# A minibinder against a Segetibacter DUF922 protein

Target, a DUF922 domain-containing protein from Segetibacter: MKTVLIIVILFITTAAHSQESIRWSGNQQLKWEDFLGRVNDTSRYDAECYAEIRYNYKIYSEGDFEFEVFANFDKNTSWSRRHKQSDDLLKHEQLHFDIAELFAQKLKREFDSYTYTASTYNTQIIDLFNQKKLEYQAMQRQYDEETNHSLNKAKQKQWDDFIYLELRKLRLSLQLAQNNKKDTGKAE

Starting minibinder, 66 residues: MALELIEEIEKEFVAETERGPVLVRIVRRRFKDENGDEAMVVVDVEVRPVGSDEVLLREQTGSFER

Predicted complex (target, then binder):
């Protein structure tokens, strides 16, 4: 059992991940040395953050299932022009990654609250994921448009504050939900 | 929102466990979204006892990047 589960988990991770990625963490920030990708010579930008949003669920026979959803930074596709690297630009790119995590957490909440049909839940999950992808891509475009890719400092600060508060709200909401499940579990 | 399936690959193998052999079936699908970009990869895993229709484990991992 454990060997089969370990092999399956490693296969899934390898098949759906860049082998050089950083999972989002509130304790660590990106560094320029994490941007290993080939510079896009035709881009008008000086850096680009590529992030993956990933979900997983498992259903054991007769068991409950639980979603894990998170953002990964792709080191091999994310790039920067070395001579243009600055603290301000890095903070701008960091927020691209933070937006990816915000949407991972929004998706987690939606997965946890959705009412699934036993015969179609796997397709329902894929559809929810795709719809959230579109919302995410729209916010990422709006973020770059409003900040002029880091050059509008006032808009950058507004976005930084907004995303920080949204992430904090979701973290608190998830903590409250977890505490309620703990109390309910004890009553059973 | 319509997803277009553009690739599907299936692998199947038998693994030994403490409770006997199991069949592991893995299906990887790639999709294109309505914008025409390669949008999503979904990997499904199913584990069942050899010779049985009982499903011991279903797992799905989905991801998108750009």
């Amino acid at each position: 059992m454990k060997t089969v589960l370990i092999i399956v988990i490693l296969f899934i991770t390898t098949a759906a991940h860049s082998q050089e990625s950083i999972r989002w963490s509130g304790n660590q920030q990106l560094k320029w040395e994490d941007f290993l990708g080939r510079v896009n010579d035709t881009s008008r930008y000086d850096a680009e953050c590529y992030a993956e949003i990933r979900y997983n669920y498992k259903i054991y026979s007769e068991g409950d299932f639980e979603f894990e959803v998170f953002a990964n930074f792709d080191k091999n596709t994310s790039w920067s022009r070395r001579h243009k690297q600055s603290d301000d630009l890095l903070k701008h790119e960091q927020l691209h990654f933070d937006i990816a995590e915000l949407f991972a957490q929004k998706l987690k909440r939606e997965f946890d609250s959705y009412t699934y049909t036993a015969s179609t839940y796997n397709t329902q999950i894929i559809d929810l994921f795709n719809q959230k992808k579109l919302e995410y891509q729209a916010m990422q475009r709006q973020y770059d448009e409003e900040t002029n890719h880091s050059l509008n400092k006032a808009k950058q600060k507004q976005w930084d504050d907004f995303i920080y508060l949204e992430l904090r709200k979701l973290r608190l909401s998830l903590q409250l939900a977890q505490n309620n499940k703990k109390d309910t579990g004890k009553a059973e | 929102m319509a997803l277009e399936l553009i690739e599907e690959i299936e692998k199947e193998f038998v693994a030994e466990t403490e409770r006997g052999p199991v069949l592991v079936r893995i299906v990887r699908r790639r999709f294109k979204d309505e914008n025409g970009d390669e949008a999503m990869v979904v990997v499904d895993v199913e584990v069942r006892p050899v010779g049985s229709d009982e499903v011991l484990l279903r797992e799905q991992t989905g991801s998108f990047e750009r």

The binder's fourth strand pairs with a target strand through backbone hydrogen bonds to target Ile53, Tyr55, Tyr57, Ile59 and Ser61. Beside this pairing, binder side chains meet a target helix carrying Ile126, Phe129, Asn130, Lys133 and Tyr136.

All structures and outcomes here are computed, with no experimental confirmation. Each mutant is compared with the reference, the best design so far, which at first is the starting sequence.

## The paired strand and its neighbours

When you put V55I/S63P into the binder, predicted affinity falls sharply. In the reference, binder Val55 only grazes target Ser61, while binder Ser63 hydrogen-bonds to target Glu52 and rests against it and Arg54. The mutant cannot be placed reliably on the target. Proline lacks a backbone NH and tends to distort strands, so it is a plausible cause, but the two substitutions are not tested separately.

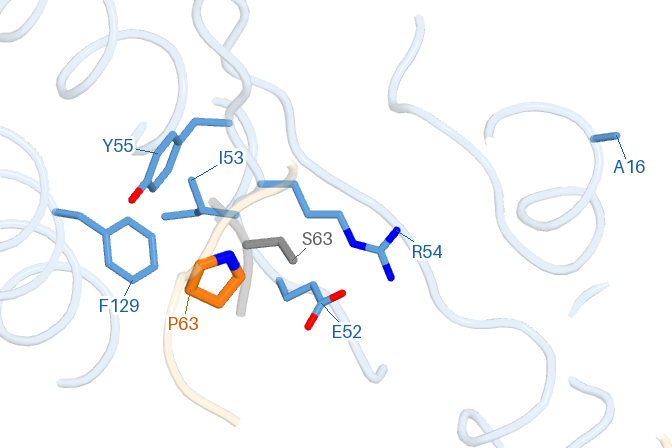
Binder S63P near target Glu52, Ile53 and Arg54, with the old side chain in gray, the new one in orange and target residues in blue. Dashes in these pictures mark polar contacts in a single prediction; the text counts only contacts that most of the models share.

Basically, D33E/L56S leaves predicted binding where it is, and the reference stays. Binder Glu33 keeps the salt bridge that aspartate makes with target Lys133. Binder Ser56, like the leucine it replaces, bonds to target Ser61 through the backbone, an interaction that needs no particular side chain.

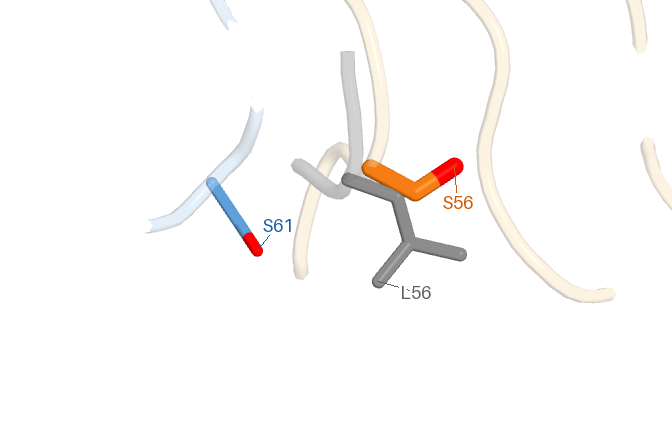
Binder L56S beside target Ser61.

The predicted verdict on V43G is strongly destabilizing for binding. Binder Val43, in the third strand, has no lasting contact with the target, yet the mutant has no dependable bound structure. Valine favors strands, whereas glycine is flexible and offers no side chain for packing, so the damage may lie in the binder's own sheet.

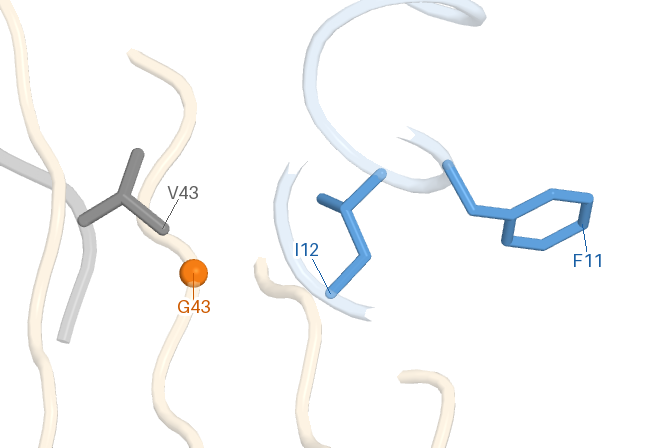
Binder V43G, shown with target Phe11 and Ile12.

When you introduce V42I/E65L, predicted affinity rises, and this mutant becomes the reference. Binder Val42, in the third strand, touches target Ile126, and the larger isoleucine also reaches target Phe129. On the paired strand, binder Glu65 lies against target Glu52 and Asp74, close to the latter's negative charge. Leucine keeps both neighbours and adds target Tyr50 and Ala51, although binder Ser63 loses its hydrogen bond to target Glu52. Fuller packing and relief of charge repulsion could both contribute.

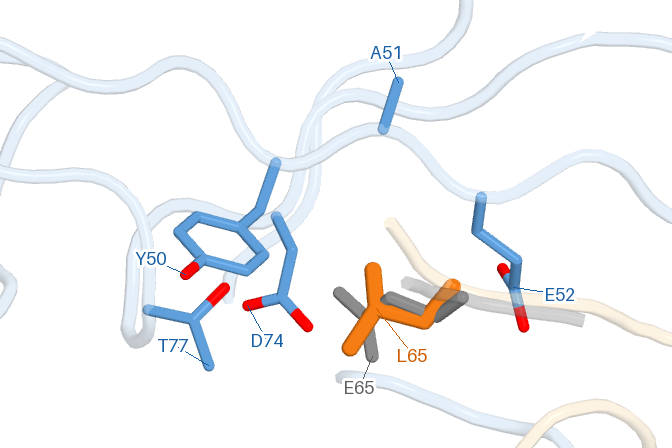
Binder E65L among target Tyr50, Ala51, Glu52 and Asp74.

## The flanking loops and the body of the sheet

D33Q/V55A pushes predicted binding far downward. Both positions are in loops: in this reference, binder Asp33 only brushes target Lys133 and Gln137, and binder Val55 brushes target Ser61. No reliable complex emerges for the mutant, and such light contacts do not explain why. Both mutants that alter Val55 fare badly, which casts suspicion on that position, but each carries a second substitution.

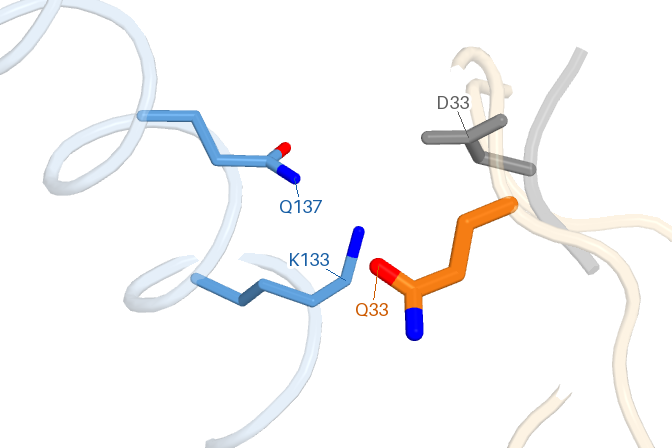
Binder D33Q laid onto the reference's pose, near target Lys133 and Gln137.

For R28M/G62H, the computed verdict is severely destabilizing for binding. Binder Arg28, in the second strand, makes no consistent target contact, while binder Gly62 pairs its backbone with target Tyr55. The mutant's position on the target is uncertain. A histidine ring may not fit where glycine sits, though an effect of Met28 on the fold cannot be excluded.

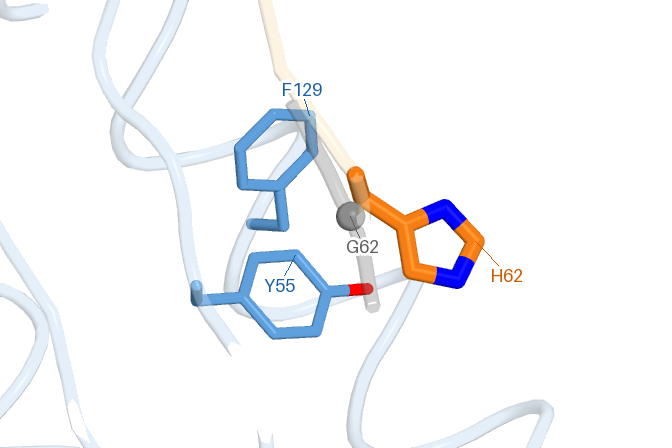
Binder G62H with target Tyr55 and Phe129.

When you put V47Y into the binder, predicted affinity holds. Binder Val47, in the third strand, has no steady partner on the target, and tyrosine only skims target Ile9. Binder Gln60 gains a hydrogen bond involving the backbone with target Asn56, but these changes bring no clear benefit, and the reference keeps valine.

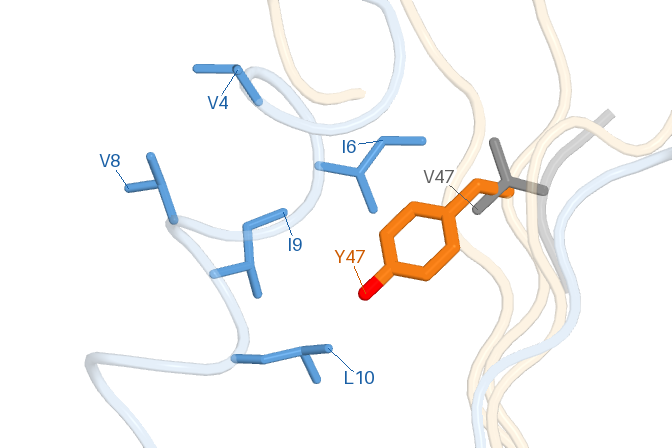
Binder V47Y near target Val8, Ile9 and Leu10.

Basically, F13N/V45T moves modelled binding neither up nor down, and it is not carried forward. Binder positions 13 and 45, in the first and third strands, make no persistent target contact before or after. That may be why polar replacements are tolerated.

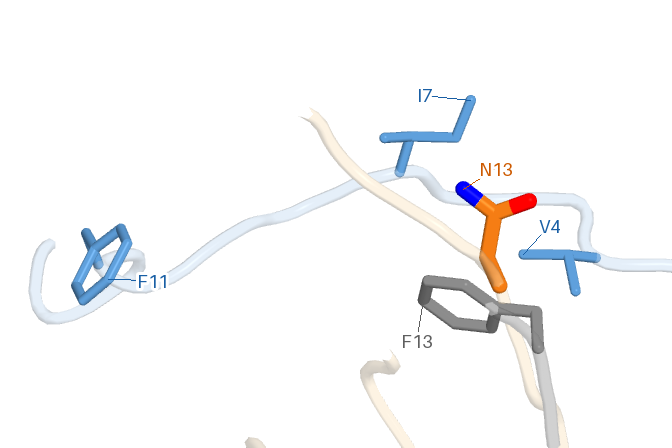
Binder F13N, shown with target Val4, Ile7 and Phe11.

## The ends of the pairing and the loop by the helix

The predicted verdict on A2S/R58F is stabilizing for binding, and this mutant becomes the reference. Binder position 2, in a loop, has no regular target contact as either residue. Binder Arg58 hydrogen-bonds to target Tyr121. Phenylalanine gives up that bond, keeps the backbone pairing with target Ile59 and settles against target Tyr57. Binder Ile42 also gains contact with target Tyr55, and binder Gln60 a hydrogen bond to target Tyr57. A nonpolar residue probably suits this patch better than a charged one, although a contribution from Ser2 remains possible.

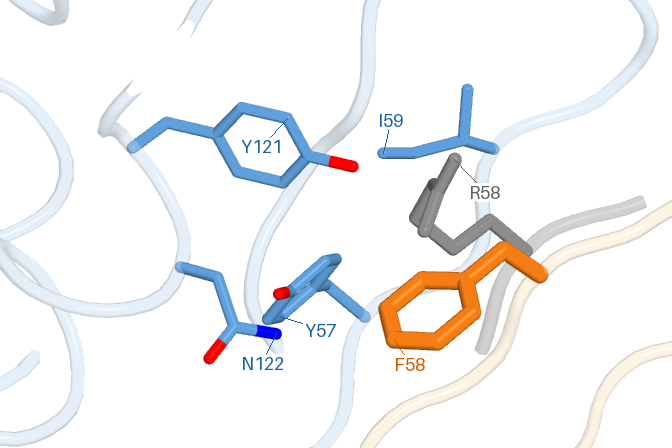
Binder R58F among target Tyr57, Ile59, Tyr121 and Asn122.

When you add R29Y/R66M, expected affinity stays about level, so the reference stands. Binder Arg29 lightly touches target Asn122 and Ile126, and tyrosine makes no lasting contact. At the binder's C terminus, Met66 preserves arginine's backbone bond to target Ala51 and its contact with target Tyr136, while adding target Gln137. Binder Ile42 loses its contact with target Tyr55, with no evident net cost.

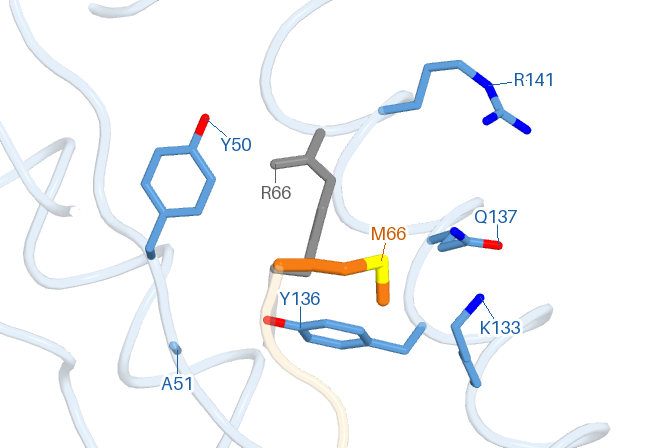
Binder R66M near target Ala51, Tyr136 and Gln137.

E38A/F58V leaves predicted binding essentially unchanged and is not adopted. Binder loop residue Glu38 grazes target Lys133 and Gln137, and alanine grazes only the latter. Binder Val58 retains the backbone bond to target Ile59 but loses the ring's packing against target Tyr57. Elsewhere, binder Asp44 gains a hydrogen bond to target Asn122, while binder Met1, Ile42 and Gln60 lose interactions with target Leu134, Tyr55 and Tyr57, respectively. An aromatic ring at position 58 therefore seems dispensable, at least alongside Ala38.

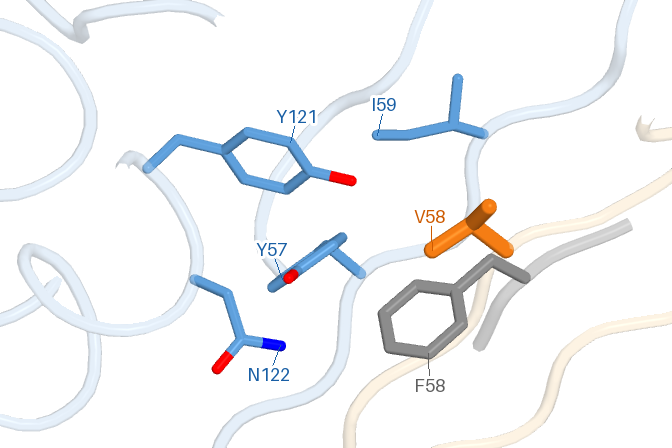
Binder F58V beside target Tyr57 and Ile59.

For A39G, the computed verdict is stabilizing for binding, and the substitution joins the reference. Binder Ala39 touches target Lys133 in the starting design, but by now it has no steady target contact, and neither does glycine. The new interaction is elsewhere, a hydrogen bond from binder Arg66 to the backbone of target Cys49. Glycine may let its loop relax and the binder sit differently, but local contacts do not explain the gain.

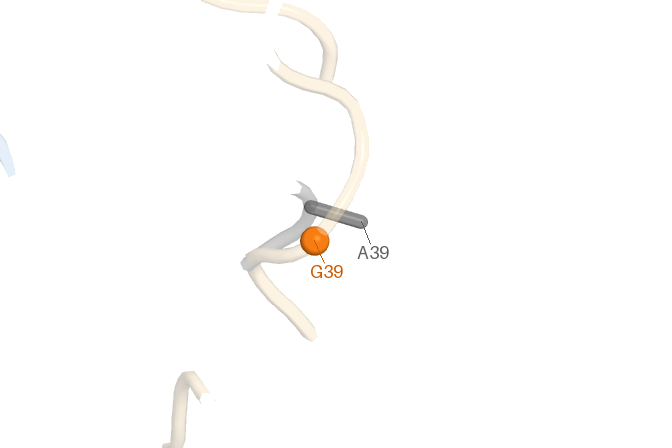
Binder A39G, with no target residue close enough to be drawn.

When you put V43A/R66W into the binder, predicted affinity holds, and the reference is retained. Binder Arg66 has a salt bridge to target Glu48, hydrogen bonds to target Cys49 and Tyr136, and contact with target Tyr50. Tryptophan trades these for packing against target Tyr136, Gln137 and Gln140, while keeping the backbone bond to target Ala51. Binder Asp37 also gains a hydrogen bond to target Gln137, so gains may offset losses. Binder position 43 still has no steady target contact. The tolerance of alanine here, set against the earlier glycine, suggests that even a small side chain can support the strand, though the surrounding sequence now differs.

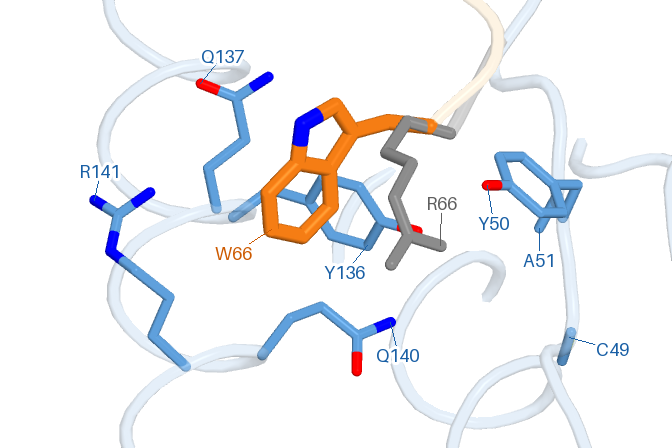
Binder R66W near target Ala51, Tyr136, Gln137 and Gln140.

## The two faces of the paired strand

Basically, E59I pushes predicted binding downward. Binder Glu59 lies against target Asn56 and Lys58, forming a hydrogen bond with the first and a salt bridge with the second. Isoleucine touches target Lys58 and Ile12 but can form neither bond. Binder Thr61 also loses its hydrogen bond to target Asn56, and binder Leu57 and Ile42 lose contact with target Lys58 and Tyr55, respectively. New nonpolar contacts, from binder Ile26 to target Phe11 and from binder Val45 to target Val8 and Ile12, apparently cannot replace this polar network. Glutamate stays.

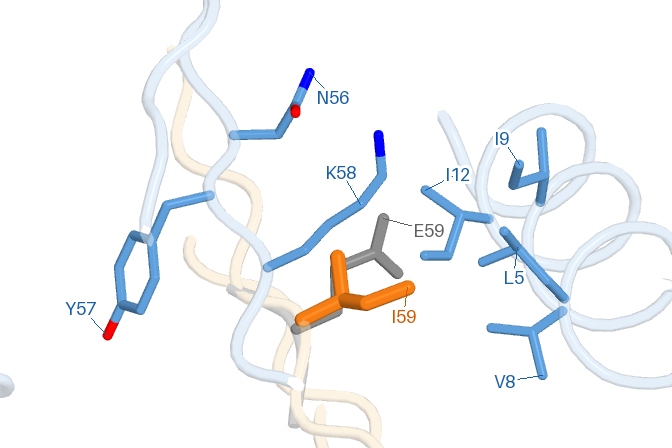
Binder E59I with target Ile12, Asn56 and Lys58.

The predicted verdict on F64S is destabilizing for binding. Binder Phe64, on the opposite face, fits between target Ile53 in the strand and target Phe129, Lys133 and Tyr136 in the helix. Serine keeps the backbone bond to target Ile53 and still touches target Phe129 and Lys133, but the rest of that packing disappears. Binder Ser63 also loses contact with target Glu52 and Arg54, and binder Arg66 its bond to target Cys49. The large ring probably anchors this end of the pairing, and the reference keeps it.

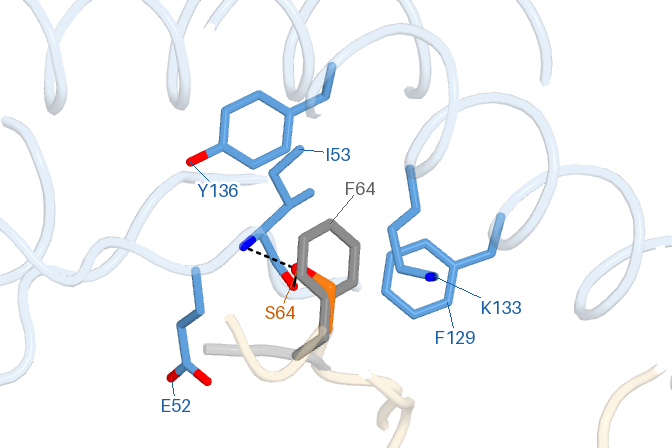
Binder F64S among target Ile53, Phe129, Lys133 and Tyr136.

## The whole interface

The best design carries A2S/A39G/V42I/R58F/E65L. Its interface is modelled with confidence, and its predicted binding is far better than that of the starting design.

Final sequence: MSLELIEEIEKEFVAETERGPVLVRIVRRRFKDENGDEGMVIVDVEVRPVGSDEVLLFEQTGSFLR

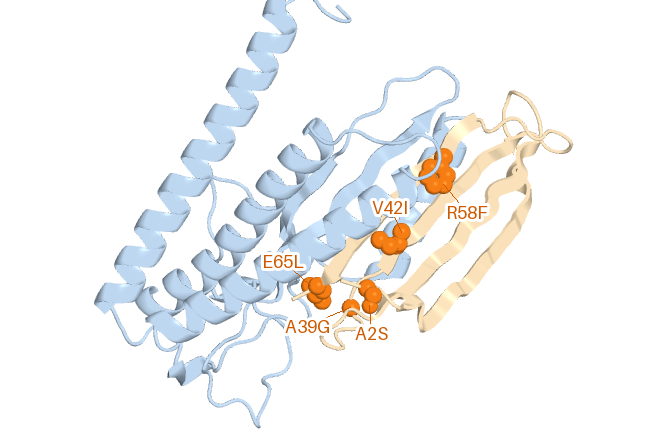
The final complex, with the target in pale blue, the binder in pale orange and side chains that differ from the start as orange spheres.

The predictions favor a binder whose residues 56 to 66 pair their backbone with the target from Ser61 to Ala51. Toward the target helix, they favor a large nonpolar side chain at binder position 64, such as phenylalanine. On the other face, they favor an acidic residue at binder position 59 to meet target Asn56 and Lys58. Single substitutions support both preferences, as well as glycine at loop position 39. Nonpolar residues at binder positions 42, 58 and 65 also appear favorable, although that evidence comes from paired substitutions. Position 66 accepts arginine, methionine or tryptophan, each keeping the backbone bond to target Ala51.

The predictions argue against glycine at binder position 43, a small polar residue at 64 and the loss of the glutamate at 59. With less certainty, they also argue against proline at 63, a bulky replacement for Gly62, changes to Val55 and a negative charge at 65 beside target Asp74.